Student: The target is phage RecA-dependent nuclease, or possibly one domain of it: MLKSRNVTKEQEQFHDDICQHVGCLACWLEGRFNDYVSVHHIDGRTKPDAHWLVLAPCGNHHQIGSGCEAIHKNKARFVKQYGTEMELYKMQVEILLDKKIHVPERVLSLSGFKA
The starting nanobody is: QVQLQESGGGLVQAGGSLTLSCAVSGLRSNGYSLGWFRQAPGKEREFVAAIGSGDGKTYYTDSVKGRFTISRDNAKNTVFLQMNSLKPEDTAVYYCAAGAVTSVRLVRRPGAYLYWGQGTQVTVSS

Backbone model:
Amino acid sequence: MLKSRNVTKEQEQFHDDICQHVGCLACWLEGRFNDYVSVHHIDGRTKPDAHWLVLAPCGNHHQIGSGCEAIHKNKARFVKQYGTEMELYKMQVEILLDKKIHVPERVLSLSGFKA
Amino acid sequence: QVQLQESGGGLVQAGGSLTLSCAVSGLRSNGYSLGWFRQAPGKEREFVAAIGSGDGKTYYTDSVKGRFTISRDNAKNTVFLQMNSLKPEDTAVYYCAAGAVTSVRLVRRPGAYLYWGQGTQVTVSS
């Protein structure tokens, strides 16, 4: 059936950068920096931009069984509390730019954040 | 580097008016939302007002609605807070903030704003 797309080296670097320098944005909005996180695909793994459209939520805000704040358990409550995934994506780009970390051109375009 | 500089604070009698200004430098043009927050002694910083990027929608905390007006001059990269009918409970340090915030839910959260000014004191005497 449909297969996941391969992750390019530039995409892997972007994934590492968001995990290391941004972390969980739900935690950030609560005033905490949390880099104990994993890559979350906003729009699955098969589309052309799949590996660009990523966030780095922590286990509590990502994985099943973490309560009502988790993306996978209650998206409507998550959005009410922290905003949409694409709103967080733009905030992620802002943080990277502020930290002088390279943001790939495709990521800038997808976020709607213009230089 | 991004810098926000507030001005316009001071001492005013209850019922009076003040205009706060925030000069913004180092930001790309119109891509940011701008907000005003305030902090009274011994209290947490609270949301006052914000103006959104792009569409210019404005947001206010309930206690200032109808009395305060936020506006921006994109050509001068400056945001203003017009404060009318001032009350003693409006006494606080007022902070200007900027961030790439696009949600009504996030616009009120201090954590959504990456850049902050140093604050300007507003004191409303009875």
């Amino acid at each position: 059936m449909l297969k996941s797309r391969n992750v390019t080296k530039e995409q892997e670097q972007f994934h590492d950068d968001i995990c290391q320098h941004v972390g969980c944005l739900a935690c950030w909005l609560e005033g905490r920096f949390n880099d104990y996180v994993s890559v979350h695909h906003i729009d699955g793994r098969t589309k052309p931009d799949a590996h660009w459209l990523v966030l780095a939520p922590c286990g509590n805000h990502h994985q099943i069984g973490s309560g009502c704040e988790a993306i996978h358990k209650n998206k409507a409550r998550f959005v009410k509390q922290y905003g949409t995934e694409m709103e967080l994506y733009k905030m992620q780009v802002e943080i990277l730019l502020d930290k002088k970390i390279h943001v790939p051109e495709r990521v800038l375009s997808l976020s709607g954040f213009k230089a | 580097q991004v810098q926000l500089q507030e001005s316009g604070g001071g001492l005013v009698q209850a019922g009076g008016s003040l205009t706060l200004s925030c000069a913004v430098s180092g930001l790309r043009s119109n891509g940011y939302s701008l907000g005003w927050f305030r902090q009274a002694p011994g209290k947490e910083r609270e949301f006052v007002a914000a103006i959104g990027s792009g569409d210019g929608k404005t947001y206010y905390t309930d206690s200032v609605k109808g009395r305060f007006t936020i506006s921006r001059d994109n050509a001068k990269n400056t945001v203003f807070l017009q404060m009318n009918s001032l009350k003693p409970e409006d006494t606080a340090v007022y902070y200007c903030a900027a961030g790439a915030v696009t949600s009504v839910r996030l616009v009120r959260r201090p954590g959504a704003y990456l850049y902050w000014g140093q604050g300007t004191q507003v004191t409303v005497s009875s």
Where do they meet?

Tutor: The structures and outcomes here are computed, so treat them as plausible predictions that no measurement has checked. Numbering is sequential along each chain, not by an antibody scheme. The binder's CDR3 lies across a mostly helical site, with L106 against target L29, Y82 and G83. Binder S103, A100 and Y115 hydrogen-bond to target E87, E94 and D98 respectively, while CDR1 reaches the target's tail around F113. Each variant builds on the working design, the best so far, and its changes stay only if it scores above that design.

Student: What does R109->H do in CDR3?

Tutor: It brings a predicted loss. Arginine rests on target L29 and hydrogen-bonds to the Q81 backbone, whereas the variant cannot be placed reliably. Histidine's shorter reach may matter in this setting.

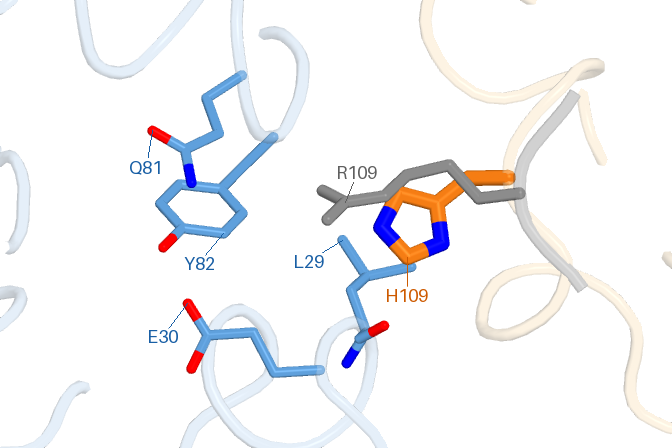
R109->H, with the old side chain gray, the new one orange, and target L29, E30, Q81 and Y82 blue. Here and below, any dashes link polar atoms that lie close in one sampled model; the text counts only contacts that most of the models share.

Student: And R105->P in the same loop?

Tutor: That is predicted to improve binding, and it enters the working design. Arginine touches target V79 and K80, while proline touches K80 and Q81. Binder T102 and S103 gain hydrogen bonds to target E87. Proline may steady the loop, and it removes a positive charge beside a target lysine.

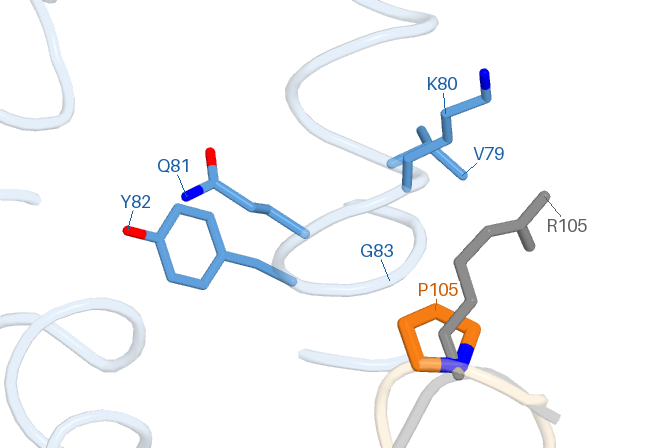
R105->P beside target V79, K80 and Q81.

Student: What about R28->Y in CDR1, with L106->D and L114->K in CDR3?

Tutor: The variant scores far below the working design and has no dependable pose. Beforehand, R28 touches target L97 and F113, L106 sits by target L29, Y82 and E87, and L114 meets target E94 and D98. Aspartate seems ill suited to a greasy patch beside an acid, but its effect isn't isolated.

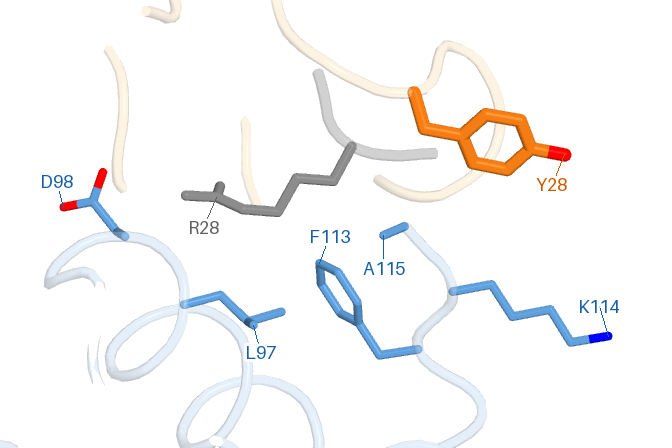
R28->Y near target L97 and F113.

Student: What happens with L106->K alone?

Tutor: It causes a large predicted loss. Leucine's fit against target L29, Y82, G83 and E87 gives way to an uncertain placement. Even with an acid nearby, this spot appears to prefer a hydrophobic side chain.

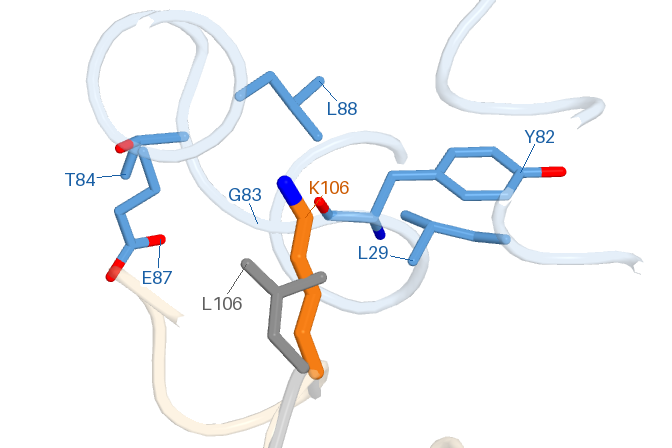
L106->K among target L29, Y82, G83 and E87.

Student: How do G99->T, R109->E and G111->L fare in CDR3?

Tutor: They give a large predicted gain, and all are carried forward. L111 keeps glycine's backbone hydrogen bond to target W28 and adds packing against L29. E109 gives up arginine's contacts with target Q81 and Y82 and only grazes L29, while position 99 still just brushes target E94. Binder V101 also gains contact with target E87 and M91. Extra hydrophobic packing could explain the gain, though no single change can be credited.

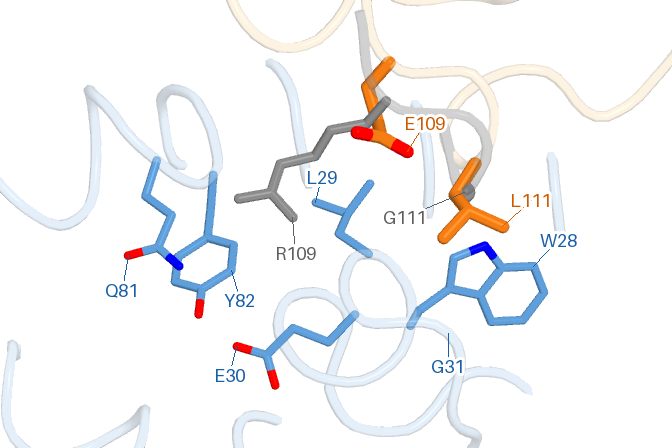
G111->L and R109->E near target W28, L29 and Q81.

Student: What of S29->T and Y32->H in CDR1, plus E109->H?

Tutor: They are predicted to impair binding greatly. H109 sits more closely against target L29, but T29 loses serine's faint touch on target F113, and H32 loses tyrosine's packing on target E94 and F113. A loosened CDR1 may be the cost.

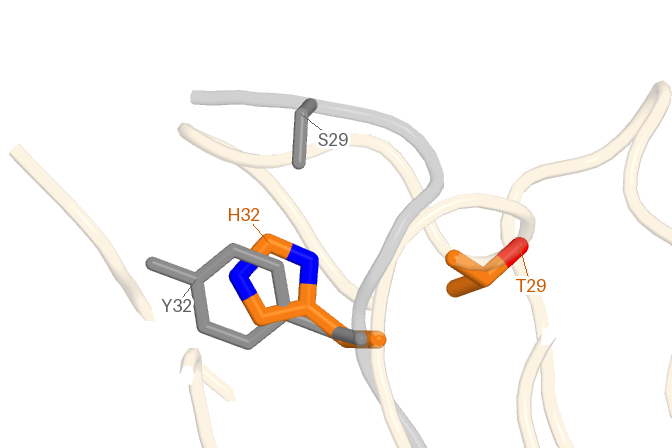
The binder's Y32->H and S29->T in close-up.

Student: And R28->K, Y32->R and L106->I?

Tutor: The predicted loss is large, with no trustworthy placement. The changes affect R28's contact with target L97, Y32's with target E94 and F113, and L106's seat by target Y82. Two look conservative, but keeping charge or hydrophobicity doesn't preserve shape.

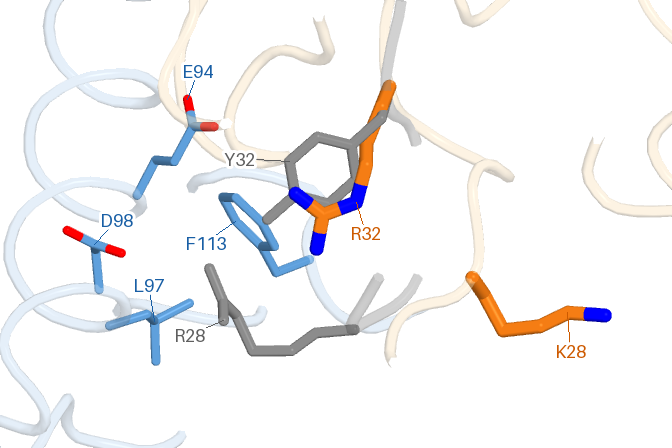
R28->K and Y32->R near target E94, L97 and F113.

Student: What do S29->A, E109->P and Y115->S do?

Tutor: They score far below the working design, leaving the pose unresolved. S29 and E109 only skim the target, whereas Y115, at the end of CDR3, lies against target E94 and hydrogen-bonds to D98. Serine may fall short of those acids, and proline may distort the loop.

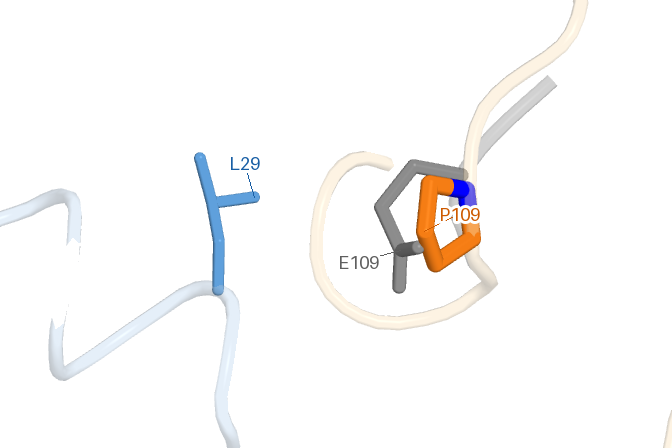
E109->P beside target L29.

Student: How about E109->Q, L111->P and L114->F?

Tutor: That is a large predicted loss, and the new contacts are uncertain. Proline has no backbone NH and restricts the chain, which could disturb L111's hydrogen bond to target W28. Phenylalanine may also crowd L114's place against target E94, I95 and D98.

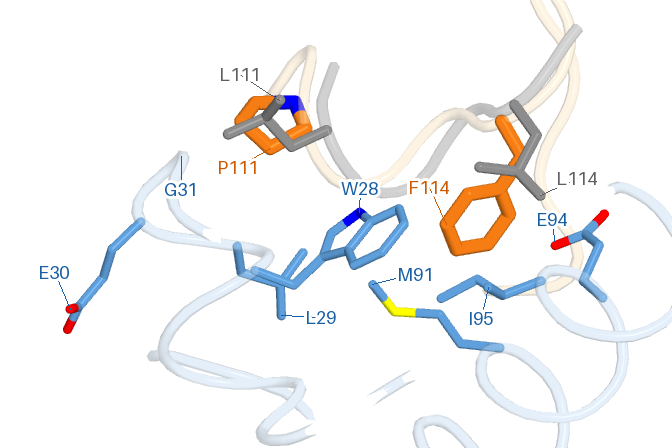
L114->F and L111->P near target W28, L29, E94 and I95.

Student: What about Y32->H and E109->H with G52->V in CDR2?

Tutor: This variant scores above the working design and replaces it. H32 trades tyrosine's packing for a hydrogen bond to target E94. H109 lies against target L29, which glutamate only grazes, and hydrogen-bonds to its backbone. Position 52 has no lasting target contact either way. The same histidines appear in the losing variant with S29->T, so keeping S29, adding V52 or both seem to matter. The contacts don't show how.

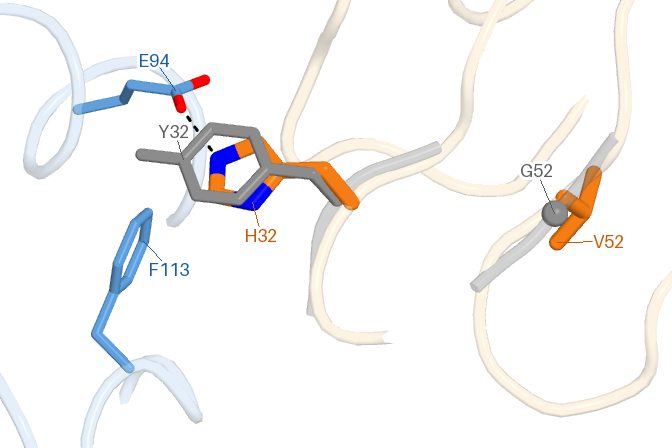
Y32->H and G52->V, with target E94 and F113.

Student: And V101->R, S103->K and L111->N?

Tutor: They are predicted to impair binding severely, and no clear pose emerges. V101 and L111 offer hydrophobic surface to target M91 and L29, and S103 hydrogen-bonds to target E87. Long charged chains and a polar amide probably reproduce those close fits poorly.

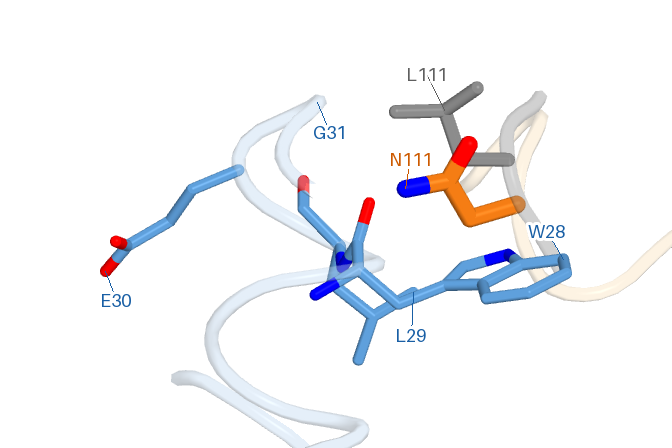
L111->N beside target W28 and L29.

Student: What comes of T102->I, A112->S and Y115->W?

Tutor: A large predicted loss, without a settled pose. Isoleucine lacks the hydroxyl that T102 offers target E87, serine adds polarity where A112 touches target M91, and tryptophan is bulkier than Y115 against target E94 and D98. Any of these could contribute.

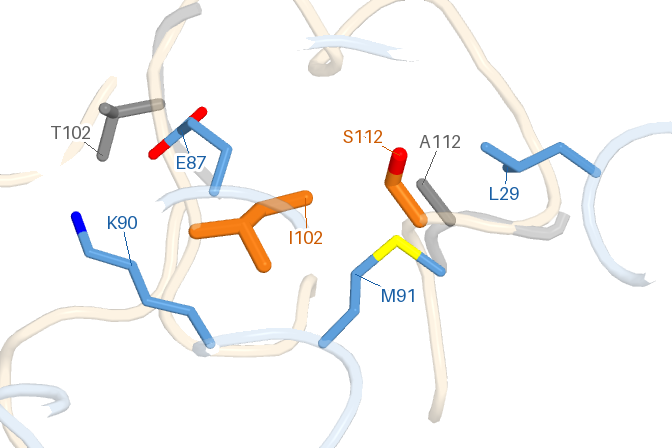
T102->I and A112->S near target E87 and M91.

Student: How do T99->R, L106->T and L111->I compare?

Tutor: They score far below the working design, and the placement is unreliable. Both leucines touch target L29, and replacements that branch nearer the backbone may fit it less well. Arginine may also lack room where T99 brushes target E94.

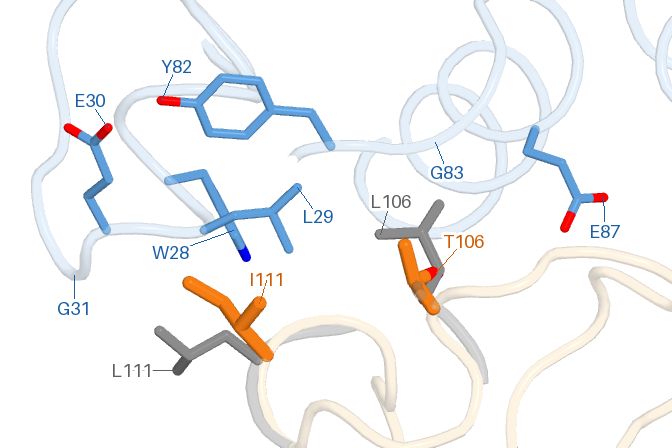
L106->T and L111->I around target W28, L29 and Y82.

Student: What does A100->R do in CDR3?

Tutor: It is predicted to impair binding sharply. Alanine nestles against target F113 while its backbone hydrogen-bonds to target E94. Arginine yields no convincing pose, perhaps because space is tight.

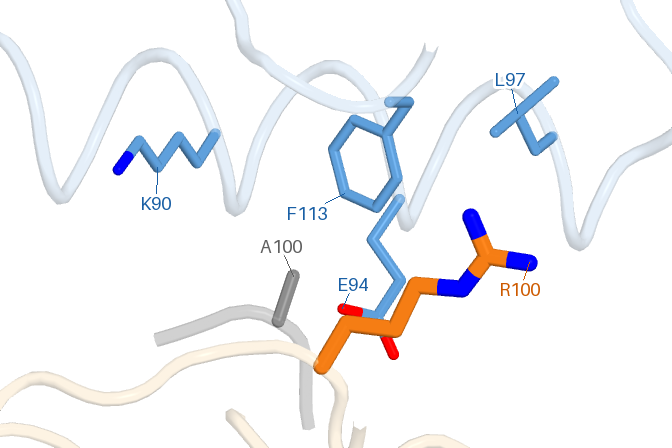
A100->R near target K90, E94 and F113.

Student: And A100->K?

Tutor: Another large predicted loss, with no firm arrangement replacing alanine's contacts. Both long, positive side chains fare badly despite target E94 nearby, suggesting that small size matters more here than charge pairing.

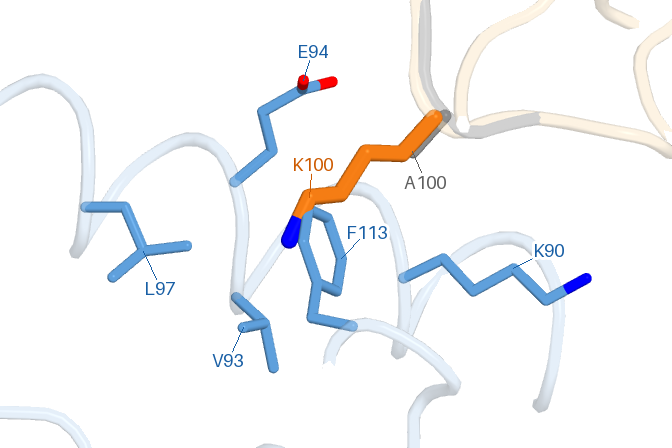
A100->K near target V93, E94 and F113.

Student: What about V101->I, S103->D and P105->K?

Tutor: The variant scores far below the working design, and its contacts can't be assigned. Aspartate puts a negative charge where S103 bonds to target E87, and lysine puts a positive one where P105 meets target K80. Repulsion is plausible at both, and isoleucine adds bulk by target M91.

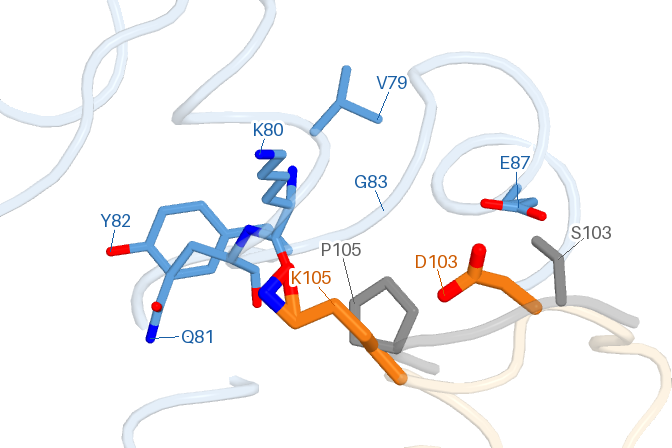
P105->K and S103->D near target K80, Y82 and E87.

Student: How does T99->S fare?

Tutor: It gives a predicted gain and joins the working design. Either residue only brushes target E94, so local contacts don't explain it. Elsewhere, binder R28 gains packing on target L97 and hydrogen bonds to the K114 backbone, while H32's bond to target E94 and some CDR3 packing disappear. The smaller side chain may let the loops settle differently.

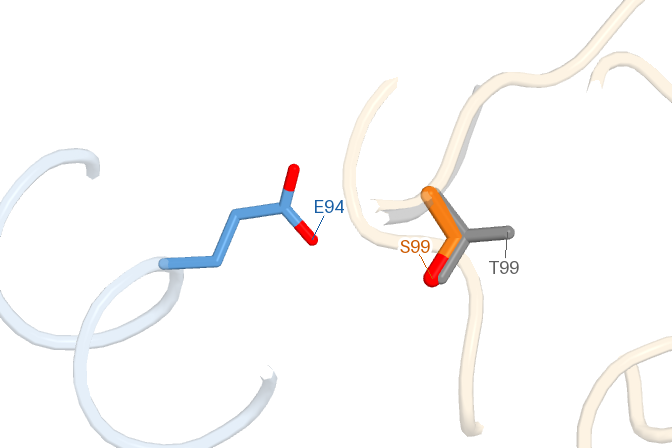
T99->S beside target E94.

Student: And P105->R?

Tutor: The predicted loss is large. Proline lies against target Y82 and G83, and restoring arginine leaves the pose in doubt. That fits the idea that this turn favors a rigid, uncharged residue.

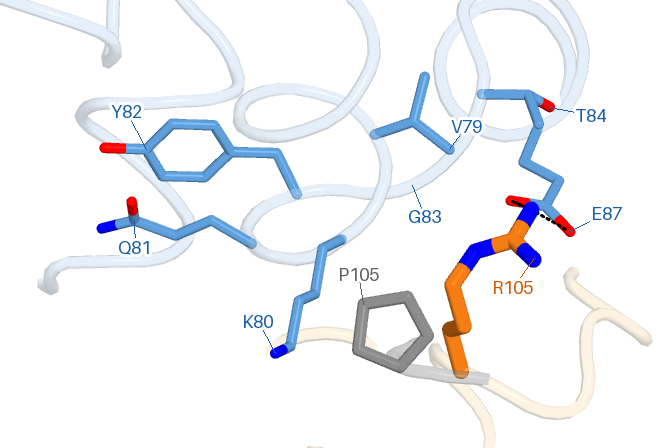
P105->R near target K80, Y82 and G83.

Student: Which design comes out best overall?

Tutor: The one carrying Y32->H, G52->V, G99->S, R105->P, R109->H and G111->L. It scores far above the start, with a confidently predicted interface.
Its sequence is: QVQLQESGGGLVQAGGSLTLSCAVSGLRSNGHSLGWFRQAPGKEREFVAAIVSGDGKTYYTDSVKGRFTISRDNAKNTVFLQMNSLKPEDTAVYYCAASAVTSVPLVRHPLAYLYWGQGTQVTVSS

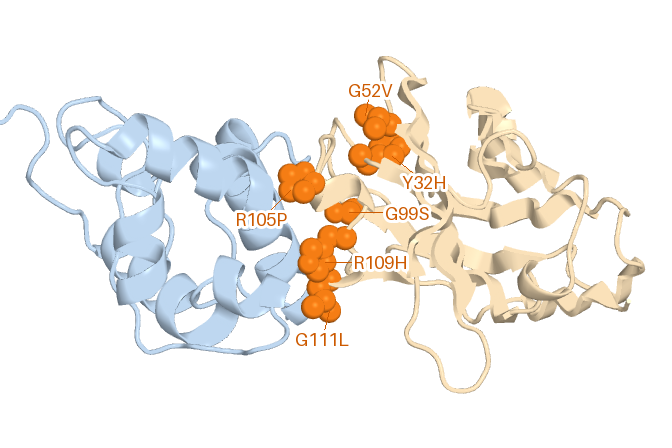
The whole final complex, with the target pale blue, the binder pale orange and the changed side chains as orange spheres.

Student: So what does this target want from a binder?

Tutor: The predictions favor a CDR3 that covers target L29 and Y82, with leucine at 106, proline at 105 and probably leucine at 111. They favor small hydroxyl side chains at 102 and 103 for target E87, valine at 101 for target M91, and alanine at 100 beside target E94 and F113. Binder L114 and Y115 lie along the helix around target E94, while binder R28, S29 and N30 hold the target's tail. Serine is preferred to threonine at 99, and histidine at 32 or 109 depends on context.

The evidence is clearest at binder positions 99, 100, 105 and 106, since most other preferences rest on combined changes. Above all, the predictions argue against long, positive side chains at 100, 105 and 106, however inviting the target's acids look.